Q: The target is ribonuclease VapC from Pseudomonadota: MIAVDTNVLVRLLVGDDLTQRERAAALFAQAEAIFIAKTVLLESAWVLQSAYAFPRTDVADALGKLAGLPNVVVEDAERVAQALGHAQRGVDVADALHVASSSEAETFYTFDQRLIRQAGAQGLVIAEPPHQSG

The starting minibinder is: QDPLYREIQEMVLDVLAKMIIDSIDEEFMDDPEVQELLSRMWKVRDKARKAAREGNEEKFREVWRKFAELQAKIMRARRRRRRARR

Structure prediction before any mutation:
């Protein structure tokens, strides 16, 4: 089993350098198994959204397709799959991964109203921090 | 030749084409040069997918180079517009 970093994923998907894209594609096709960490998915989403200004739902779809390749093993695969599913429907990839990785908590606090409305997880309450009285 | 290699190449073509198309705002889409590049990119993508399905490695590599050239032109034009708006 091998692992890849963010740069390999980005070169594969964006292809600015044809030679590096071909090498990345060959690596993915030839390896028996490829491990992708949650932190690599998080960083890859950020690079594609921030550096390339690609729409976040398309970025989530791209990462989901990579994660679904037959020889790819994703860290915490079931929770990541749920997170990418939410992200494909509009939740930011980073937020979706944070929520999916917070199964130890009773309440997940955020100021993001979209996240509060859209990213429900069984047994996890998503809420805004309470107002403080003066 | 490897079915997984072909699957990866098809998947990446579709994903990247979609990300590029959906990243283009209305004002940039109205540019005739951009519309022409997008039209050519779609046609080249379809040719590359066909070559991959047929296992024609030489043709796939040739068409993929054309797709990458078109993508680079679109992305450079997009960067110039984003910079001009700042």
């Amino acid at each position: 089993m091998i692992a890849v970093d963010t740069n390999v994923l980005v070169r594969l998907l964006v292809g600015d350098d044809l030679t590096q894209r071909e090498r990345a594609a060959a690596l993915f096709a030839q390896a028996e198994a490829i491990f992708i960490a949650k932190t690599v998915l998080l960083e890859s989403a950020w690079v594609l959204q921030s550096a390339y200004a690609f729409p976040r739902t398309d970025v989530a779809d791209a990462l989901g397709k990579l994660a679904g390749l037959p020889n790819v093993v994703v860290e915490d695969a079931e929770r990541v799959a749920q997170a990418l599913g939410h992200a494909q429907r509009g939740v930011d990839v980073a937020d979706a991964l944070h929520v999916a990785s917070s199964s130890e908590a009773e309440t997940f606090y955020t100021f993001d109203q979209r996240l509060i409305r859209q990213a429900g997880a069984q047994g996890l309450v998503i809420a805004e921090p309470p107002h403080q009285s003066g | 030749q490897d079915p997984l290699y072909r699957e990866i190449q098809e998947m990446v073509l579709d994903v990247l084409a979609k990300m590029i198309i959906d990243s283009i705002d209305e004002e940039f889409m109205d540019d005739p040069e951009v519309q022409e590049l997008l039209s050519r990119m779609w046609k080249v993508r379809d040719k590359a997918r066909k070559a991959a399905r047929e296992g024609n490695e030489e043709k796939f590599r040739e068409v993929w180079r054309k797709f990458a050239e078109l993508q680079a032109k679109i992305m450079r034009a997009r960067r110039r517009r984003r910079r001009a708006r700042r």

A: Every structure and outcome here is a computed prediction, with no binding measured.

Q: The first candidate changes binder Glu7 to Ala, Ile8 to Val and Arg65 to Lys. On helix 1, Glu7 grazes target Leu69 and Pro70, while Ile8 meets target Phe28, Ala29 and Leu69. On helix 3, Arg65 meets target Leu18. Is predicted binding gained or reduced?

A: Greatly reduced. No reliable pose emerges, so contacts cannot explain the loss.

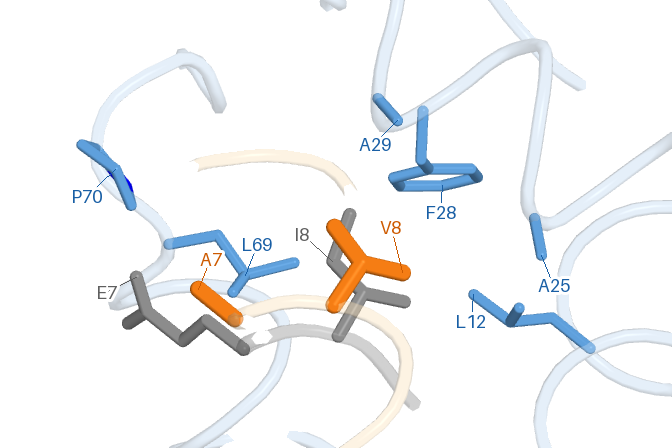
Ile8 to Val and Glu7 to Ala near target Phe28, Leu69 and Pro70, with old side chains gray, new ones orange and target residues blue. Dashes in these pictures mark polar contacts in a single prediction; the text counts only contacts that most of the models share.

Q: Binder Lys18 forms a salt bridge with target Asp58, and Arg78 hydrogen-bonds to the target backbone at Tyr52 and Ala53. Does changing Ile8, Lys18 and Arg78 to Tyr improve predicted binding?

A: No, it makes it far worse, with no dependable pose. Crowding or lost polar bonds could be responsible.

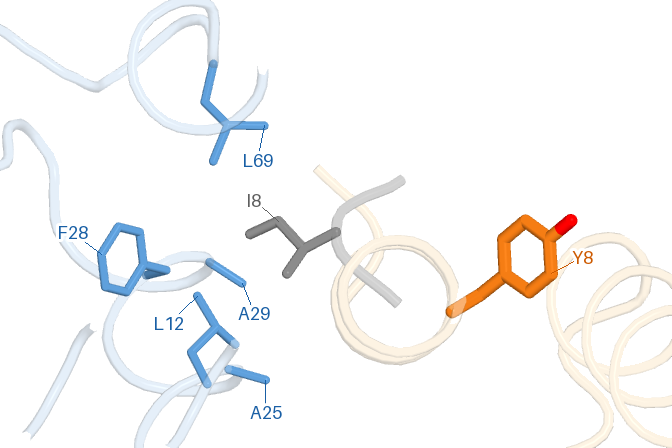
Ile8 to Tyr, overlaid on the earlier pose, near target Phe28 and Leu69.

Q: Next come Leu4 to Ile, Met11 to Arg and Arg61 to Leu. Leu4 touches target Ala29 and Pro70, Met11 meets target Lys65, Leu66 and Leu69, and Arg61 skims target Glu22. Is modelled binding worse than the current lead's?

A: Yes, far worse, and placement is uncertain. A charge among the target's leucines is one possible cause.

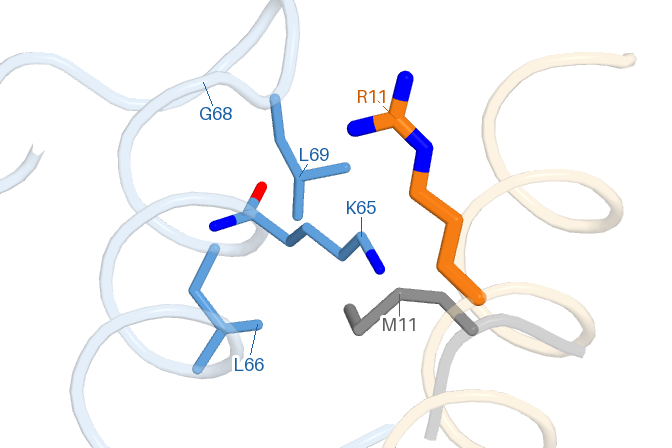
Met11 to Arg near target Lys65, Leu66 and Leu69.

Q: At positions already described, do you estimate that Glu7 to Leu, Arg61 to Ile and Arg65 to Ala strengthen, weaken or preserve binding?

A: Weaken it, by this estimate. Leu7 settles against target Leu69 and Pro70, and Ile61 against target Glu22, but Ala65 hardly reaches target Leu18. Losing the arginines may outweigh the new packing.

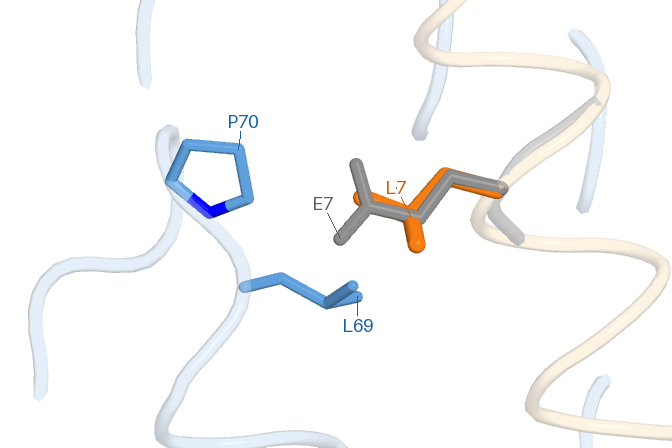
Glu7 to Leu beside target Leu69 and Pro70.

Q: Binder Gln1 in a loop, Gln9 on helix 1 and Ala72 on helix 3 lack steady target contacts. Is predicted binding gained or reduced with Gln1 to Ser, Gln9 to Asn and Ala72 to His?

A: Gained, and this replaces the starting design as the current lead. Asn9 hydrogen-bonds to target Arg21, His72 brushes target Asp16, and Ser1 stays free. Binder Leu16, Met19 and Arg61 also gain packing. The hydrogen bond plausibly helps, though no substitution is isolated.

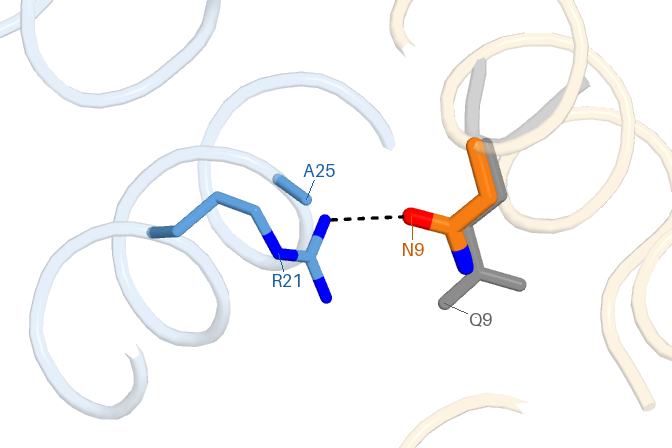
Gln9 to Asn near target Arg21 and Ala25.

Q: Binder Ile8 now lies against target Ala25, Phe28, Ala29 and Leu69. Does Ile8 to Val alone improve predicted binding?

A: No, it's roughly neutral, so Ile8 stays. Valine keeps target Phe28 and Leu69, and new contacts from binder Leu4, Glu7 and Val15 may offset its shorter reach.

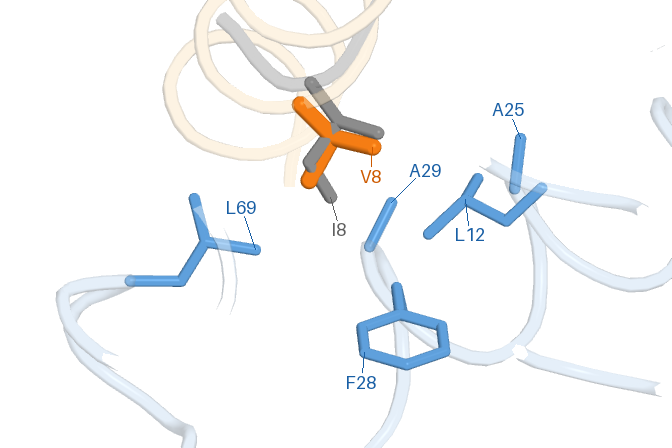
Ile8 to Val near target Ala25, Phe28, Ala29 and Leu69.

Q: In that same spot, is Ile8 to Trp expected to bind worse than the current lead?

A: Yes, far worse. Tryptophan reaches target Leu12, Phe28, Leu66, Leu69 and Val72 and hydrogen-bonds to target Asn71. However, binder Leu4 and Tyr5 each lose a contact, and Arg61 loses its salt bridge to target Glu22. The large ring probably shifts how the binder sits.

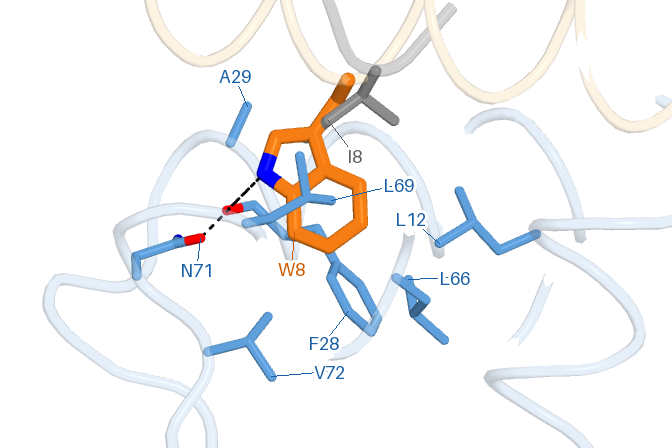
Ile8 to Trp among target Leu12, Phe28, Leu66 and Asn71.

Q: Binder Asp22, on helix 1, rests against the like-charged target Asp58. What is your binding estimate for Asp22 to Val with Leu4 to Tyr and Met11 to Glu?

A: Much weaker, by this estimate, with no trustworthy pose. Charge at position 11 is again a suspect, though unproven.

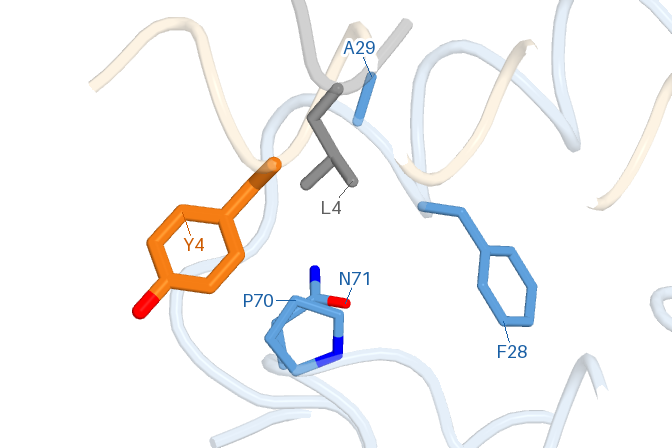
Leu4 to Tyr near target Ala29, Pro70 and Asn71.

Q: Binder Ile20 leans on target Phe54, and Ala68 grazes target Gly15 and Leu18. Is predicted binding gained or reduced with Leu4 to Tyr, Ile20 to Ala and Ala68 to Asn?

A: Sharply reduced. Tyr4 hydrogen-bonds to target Asn71, and Asn68 to the backbone of target Val14, but binder positions 16 and 20 both lose target Phe54. That hydrophobic loss may outweigh the new bonds.

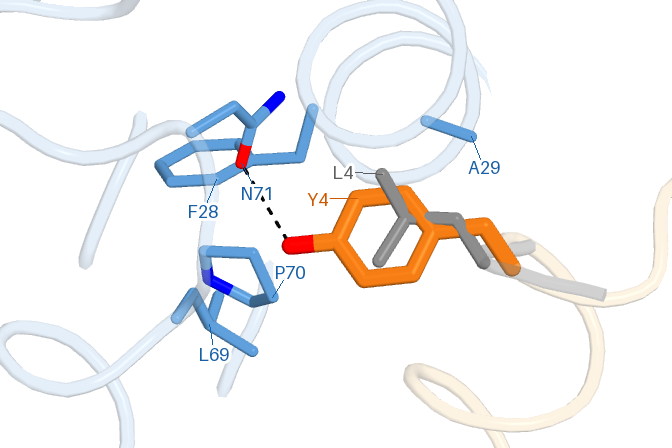
Leu4 to Tyr beside target Ala29, Leu69, Pro70 and Asn71.

Q: Do Glu7 to Met, Ile8 to Ala and Lys18 to His, at positions facing target Leu69, Phe28 and Asp58 respectively, improve predicted binding?

A: No, they make it far worse, and the binder cannot be placed reliably. Alanine may be too small, and mostly neutral histidine is a poor salt-bridge partner.

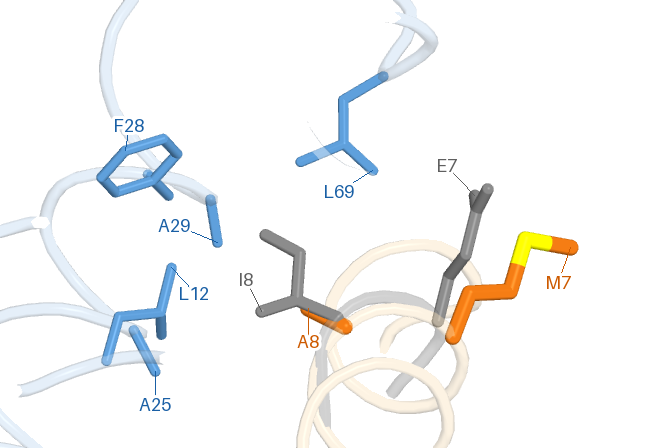
Ile8 to Ala and Glu7 to Met, overlaid on the earlier pose, near target Phe28 and Leu69.

Q: Binder Asp2 brushes target Ala29, Ser23 touches target Phe54, and Arg65 meets target Leu18. With Asp2 to Glu, Ser23 to Trp and Arg65 to Glu, is modelled binding worse?

A: Yes, much worse. Glu2 has no steady partner, Glu65 keeps target Leu18, and Trp23 meets target Ala53. Binder Leu16 and Ile20 lose target Phe54, suggesting that tryptophan wedges this region open.

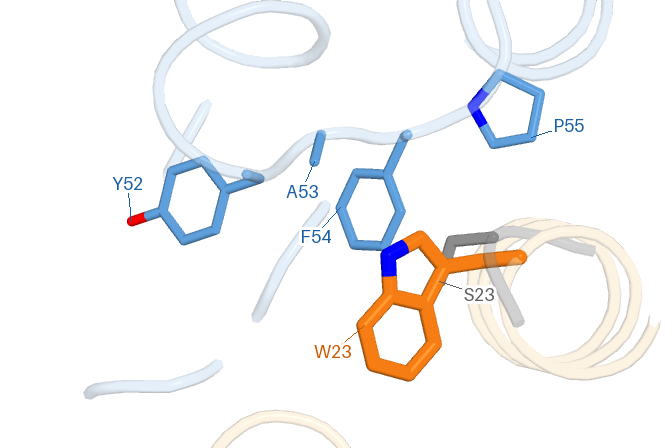
Ser23 to Trp near target Ala53 and Phe54.

Q: Binder Leu4 still touches target Ala29 and Pro70, while Glu7 and Met75 skim target Leu69 and Tyr52 respectively. Would Leu4 to Tyr, Glu7 to Ala and Met75 to Leu strengthen, weaken or preserve binding?

A: Strengthen it, by this estimate, and all three enter the current lead. Tyr4 spans target Ala29, Leu69, Pro70 and Asn71, hydrogen-bonding to the last. Ala7 sits free, and Leu75 lightly touches target Tyr52 and Phe54. Tyrosine's ring and hydroxyl seem suited to this partly polar edge, but it also appears in two poor candidates, so its companions matter.

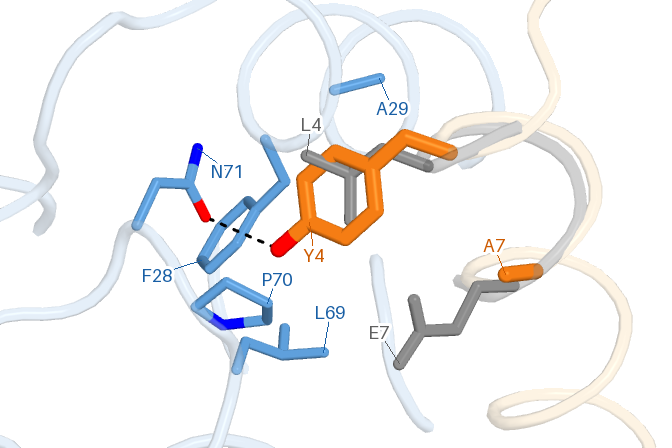
Leu4 to Tyr and Glu7 to Ala near target Ala29, Leu69, Pro70 and Asn71.

Q: Binder Ile8 now contacts target Phe28 and Ala29, while Gln35 on helix 2 and Arg81 on helix 3 have no steady target partners. Is predicted binding gained or reduced with Ile8 to Val, Gln35 to Lys and Arg81 to Trp?

A: Reduced. Val8 only grazes target Leu12, and the other two remain unengaged. Valine, neutral earlier, may be too short alongside Tyr4, although the distant substitutions could contribute.

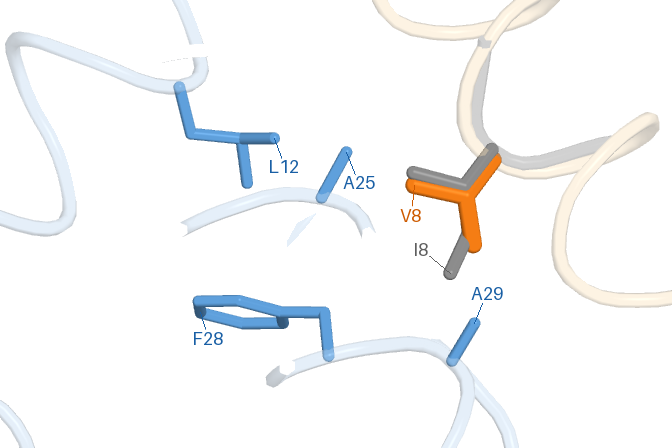
Ile8 to Val near target Leu12, Phe28 and Ala29.

Q: Does Ile20 to Ala alone, where helix 1 meets target Phe54, improve predicted binding?

A: No, it makes it far worse. Alanine scarcely reaches the ring, and binder Leu16 loses it too. Isoleucine's bulk appears to hold this hydrophobic cluster together, which could also explain the earlier candidate containing Ala20.

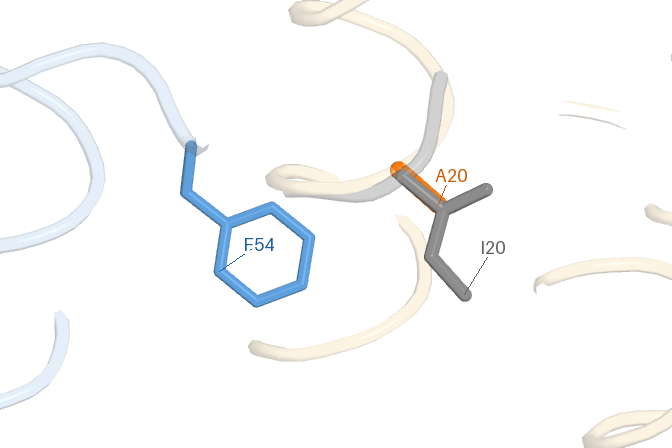
Ile20 to Ala beside target Phe54.

Q: Binder Tyr4 bonds to target Asn71, Tyr5 covers target Ala25, Ala26 and Ala29, and Val15 meets target Ala62. With Tyr4 to Ser, Tyr5 to Ile and Val15 to Phe, is expected binding worse than the current lead's?

A: Yes, far worse. Ser4 and Ile5 retain only target Ala29. Phe15 adds target Lys65, which binder Met11 loses. Giving up both tyrosines' broad coverage is a likely cost.

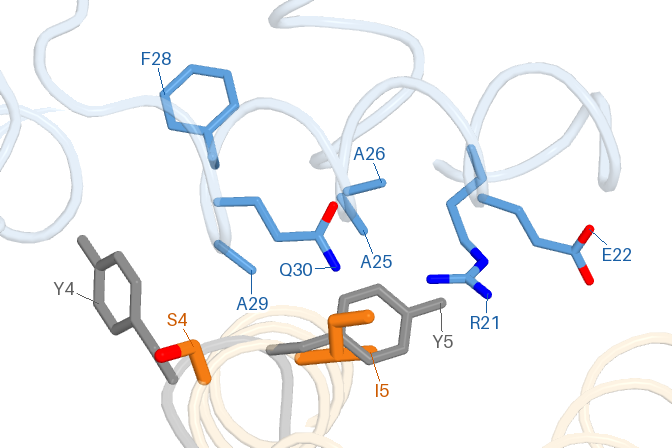
Tyr4 to Ser and Tyr5 to Ile near target Ala25, Ala26 and Ala29.

Q: What is your best estimate of binding with Ser23 to Thr, where helix 1 also touches target Phe54?

A: Weaker, by this estimate. Threonine keeps that contact, but binder Arg78 loses its hydrogen bond to the backbone of target Tyr52. Even an extra methyl group may crowd this spot.

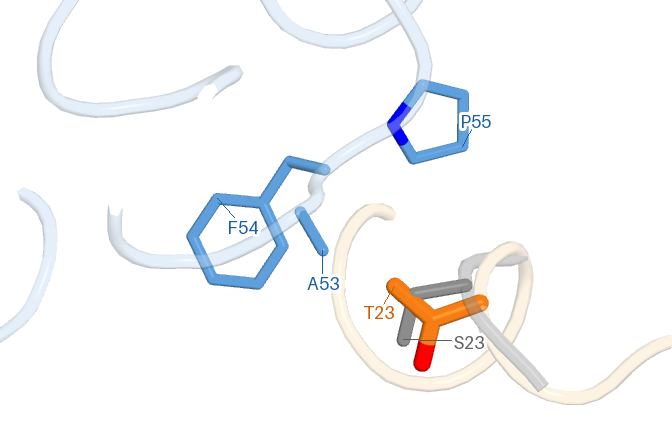
Ser23 to Thr near target Ala53, Phe54 and Pro55.

Q: Binder Arg79, on helix 3, makes no lasting target contact. Is predicted binding gained or reduced with Arg79 to Asn?

A: Gained, so Asn79 joins the current lead. It has no steady contact either, but binder Leu75 now rests against target Phe54. The effect may be indirect, and the contacts do not fully explain it.

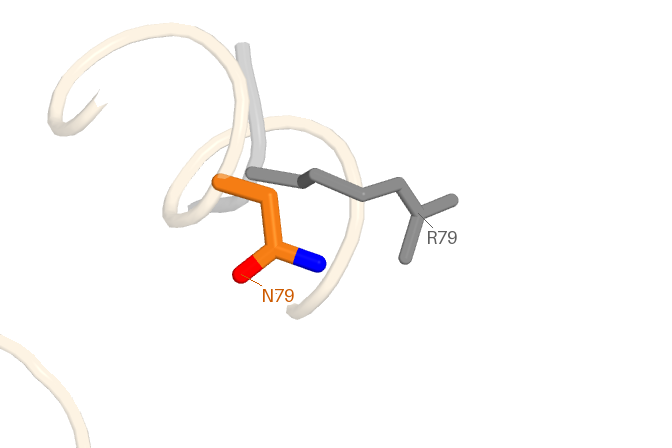
Arg79 to Asn, with no target residue close enough to draw.

Q: Binder Leu16, on helix 1, touches target Val14 and Phe54. Does Leu16 to Val improve modelled binding?

A: No, it makes it worse. Valine meets target Leu13 instead, and binder Trp64 loses its packing and backbone hydrogen bond with target Gly15. Leucine's longer reach seems to matter.

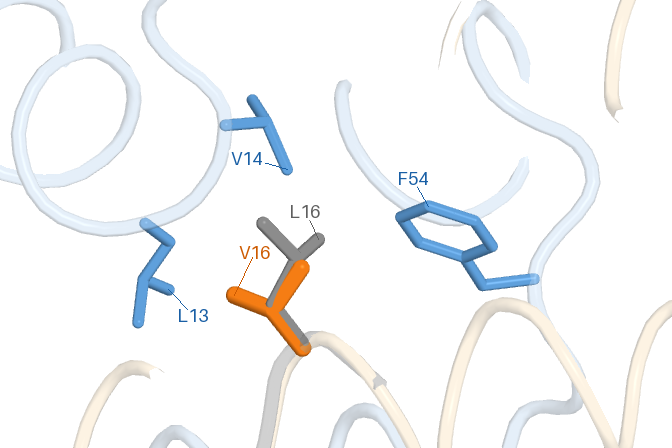
Leu16 to Val near target Leu13, Val14 and Phe54.

Q: Consider Ile8 to Leu, Ile20 to Tyr and Asp22 to Asn, at positions touching target Phe28, Phe54 and Asp58 respectively. Is this candidate predicted to bind worse than the current lead?

A: Yes, far worse. Leu8 contacts target Leu12, Ala25, Phe28 and Leu69, Tyr20 keeps target Phe54, and Asn22 hydrogen-bonds to target Asp58. Yet binder His72 and Leu75 lose target Asp16 and Phe54, perhaps because the larger Tyr20 displaces helix 3.

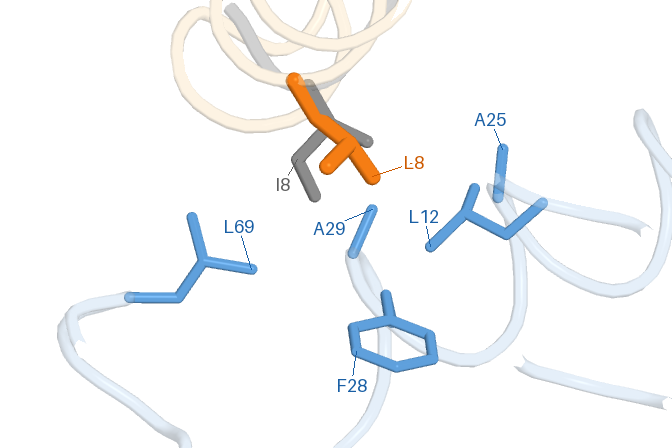
Ile8 to Leu among target Leu12, Ala25, Phe28 and Leu69.

Q: Which design is best overall?

A: The one carrying Gln1 to Ser, Leu4 to Tyr, Glu7 to Ala, Gln9 to Asn, Ala72 to His, Met75 to Leu and Arg79 to Asn. Its interface is confidently modelled, and it is predicted to bind far better than the start: SDPYYRAINEMVLDVLAKMIIDSIDEEFMDDPEVQELLSRMWKVRDKARKAAREGNEEKFREVWRKFAELQHKILRARNRRRRARR

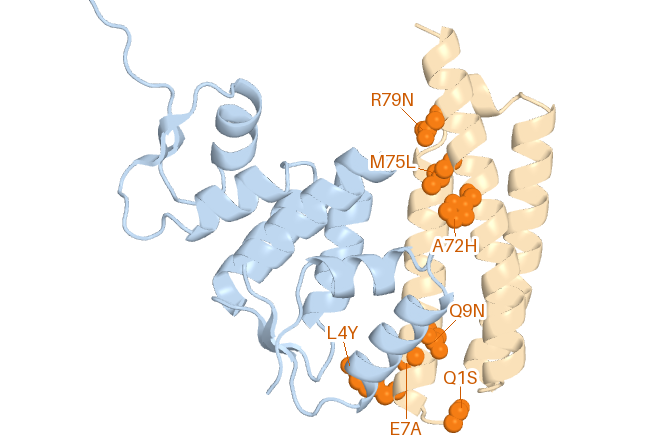
The final complex, with the target pale blue, the binder pale orange and side chains that differ from the start as orange spheres.

Q: What does this target want from a binder?

A: The predictions favor a closely fitted hydrophobic face on helix 1. Single substitutions give the clearest evidence around target Phe54, supporting the reach of binder Leu16 and Ile20 and the small size of Ser23. Toward the helix's other end, the favored pattern is aromatic Tyr4 and Tyr5, a medium aliphatic residue at position 8 against target Phe28, and uncharged Met11 against target Leu69.

The best design also pairs binder Asn9 with target Arg21 and binder Lys18 with target Asp58. From helix 3, Arg61 bridges to target Glu22, Leu75 meets target Phe54, and Trp64 and Arg78 bond to the target backbone, though none of these is tested alone.

The predictions argue against large rings at positions 8 and 23, shortened side chains at 16 and 20, and, less certainly, charge at 11. They favor preserving the fit of both helices over adding local contacts at its expense.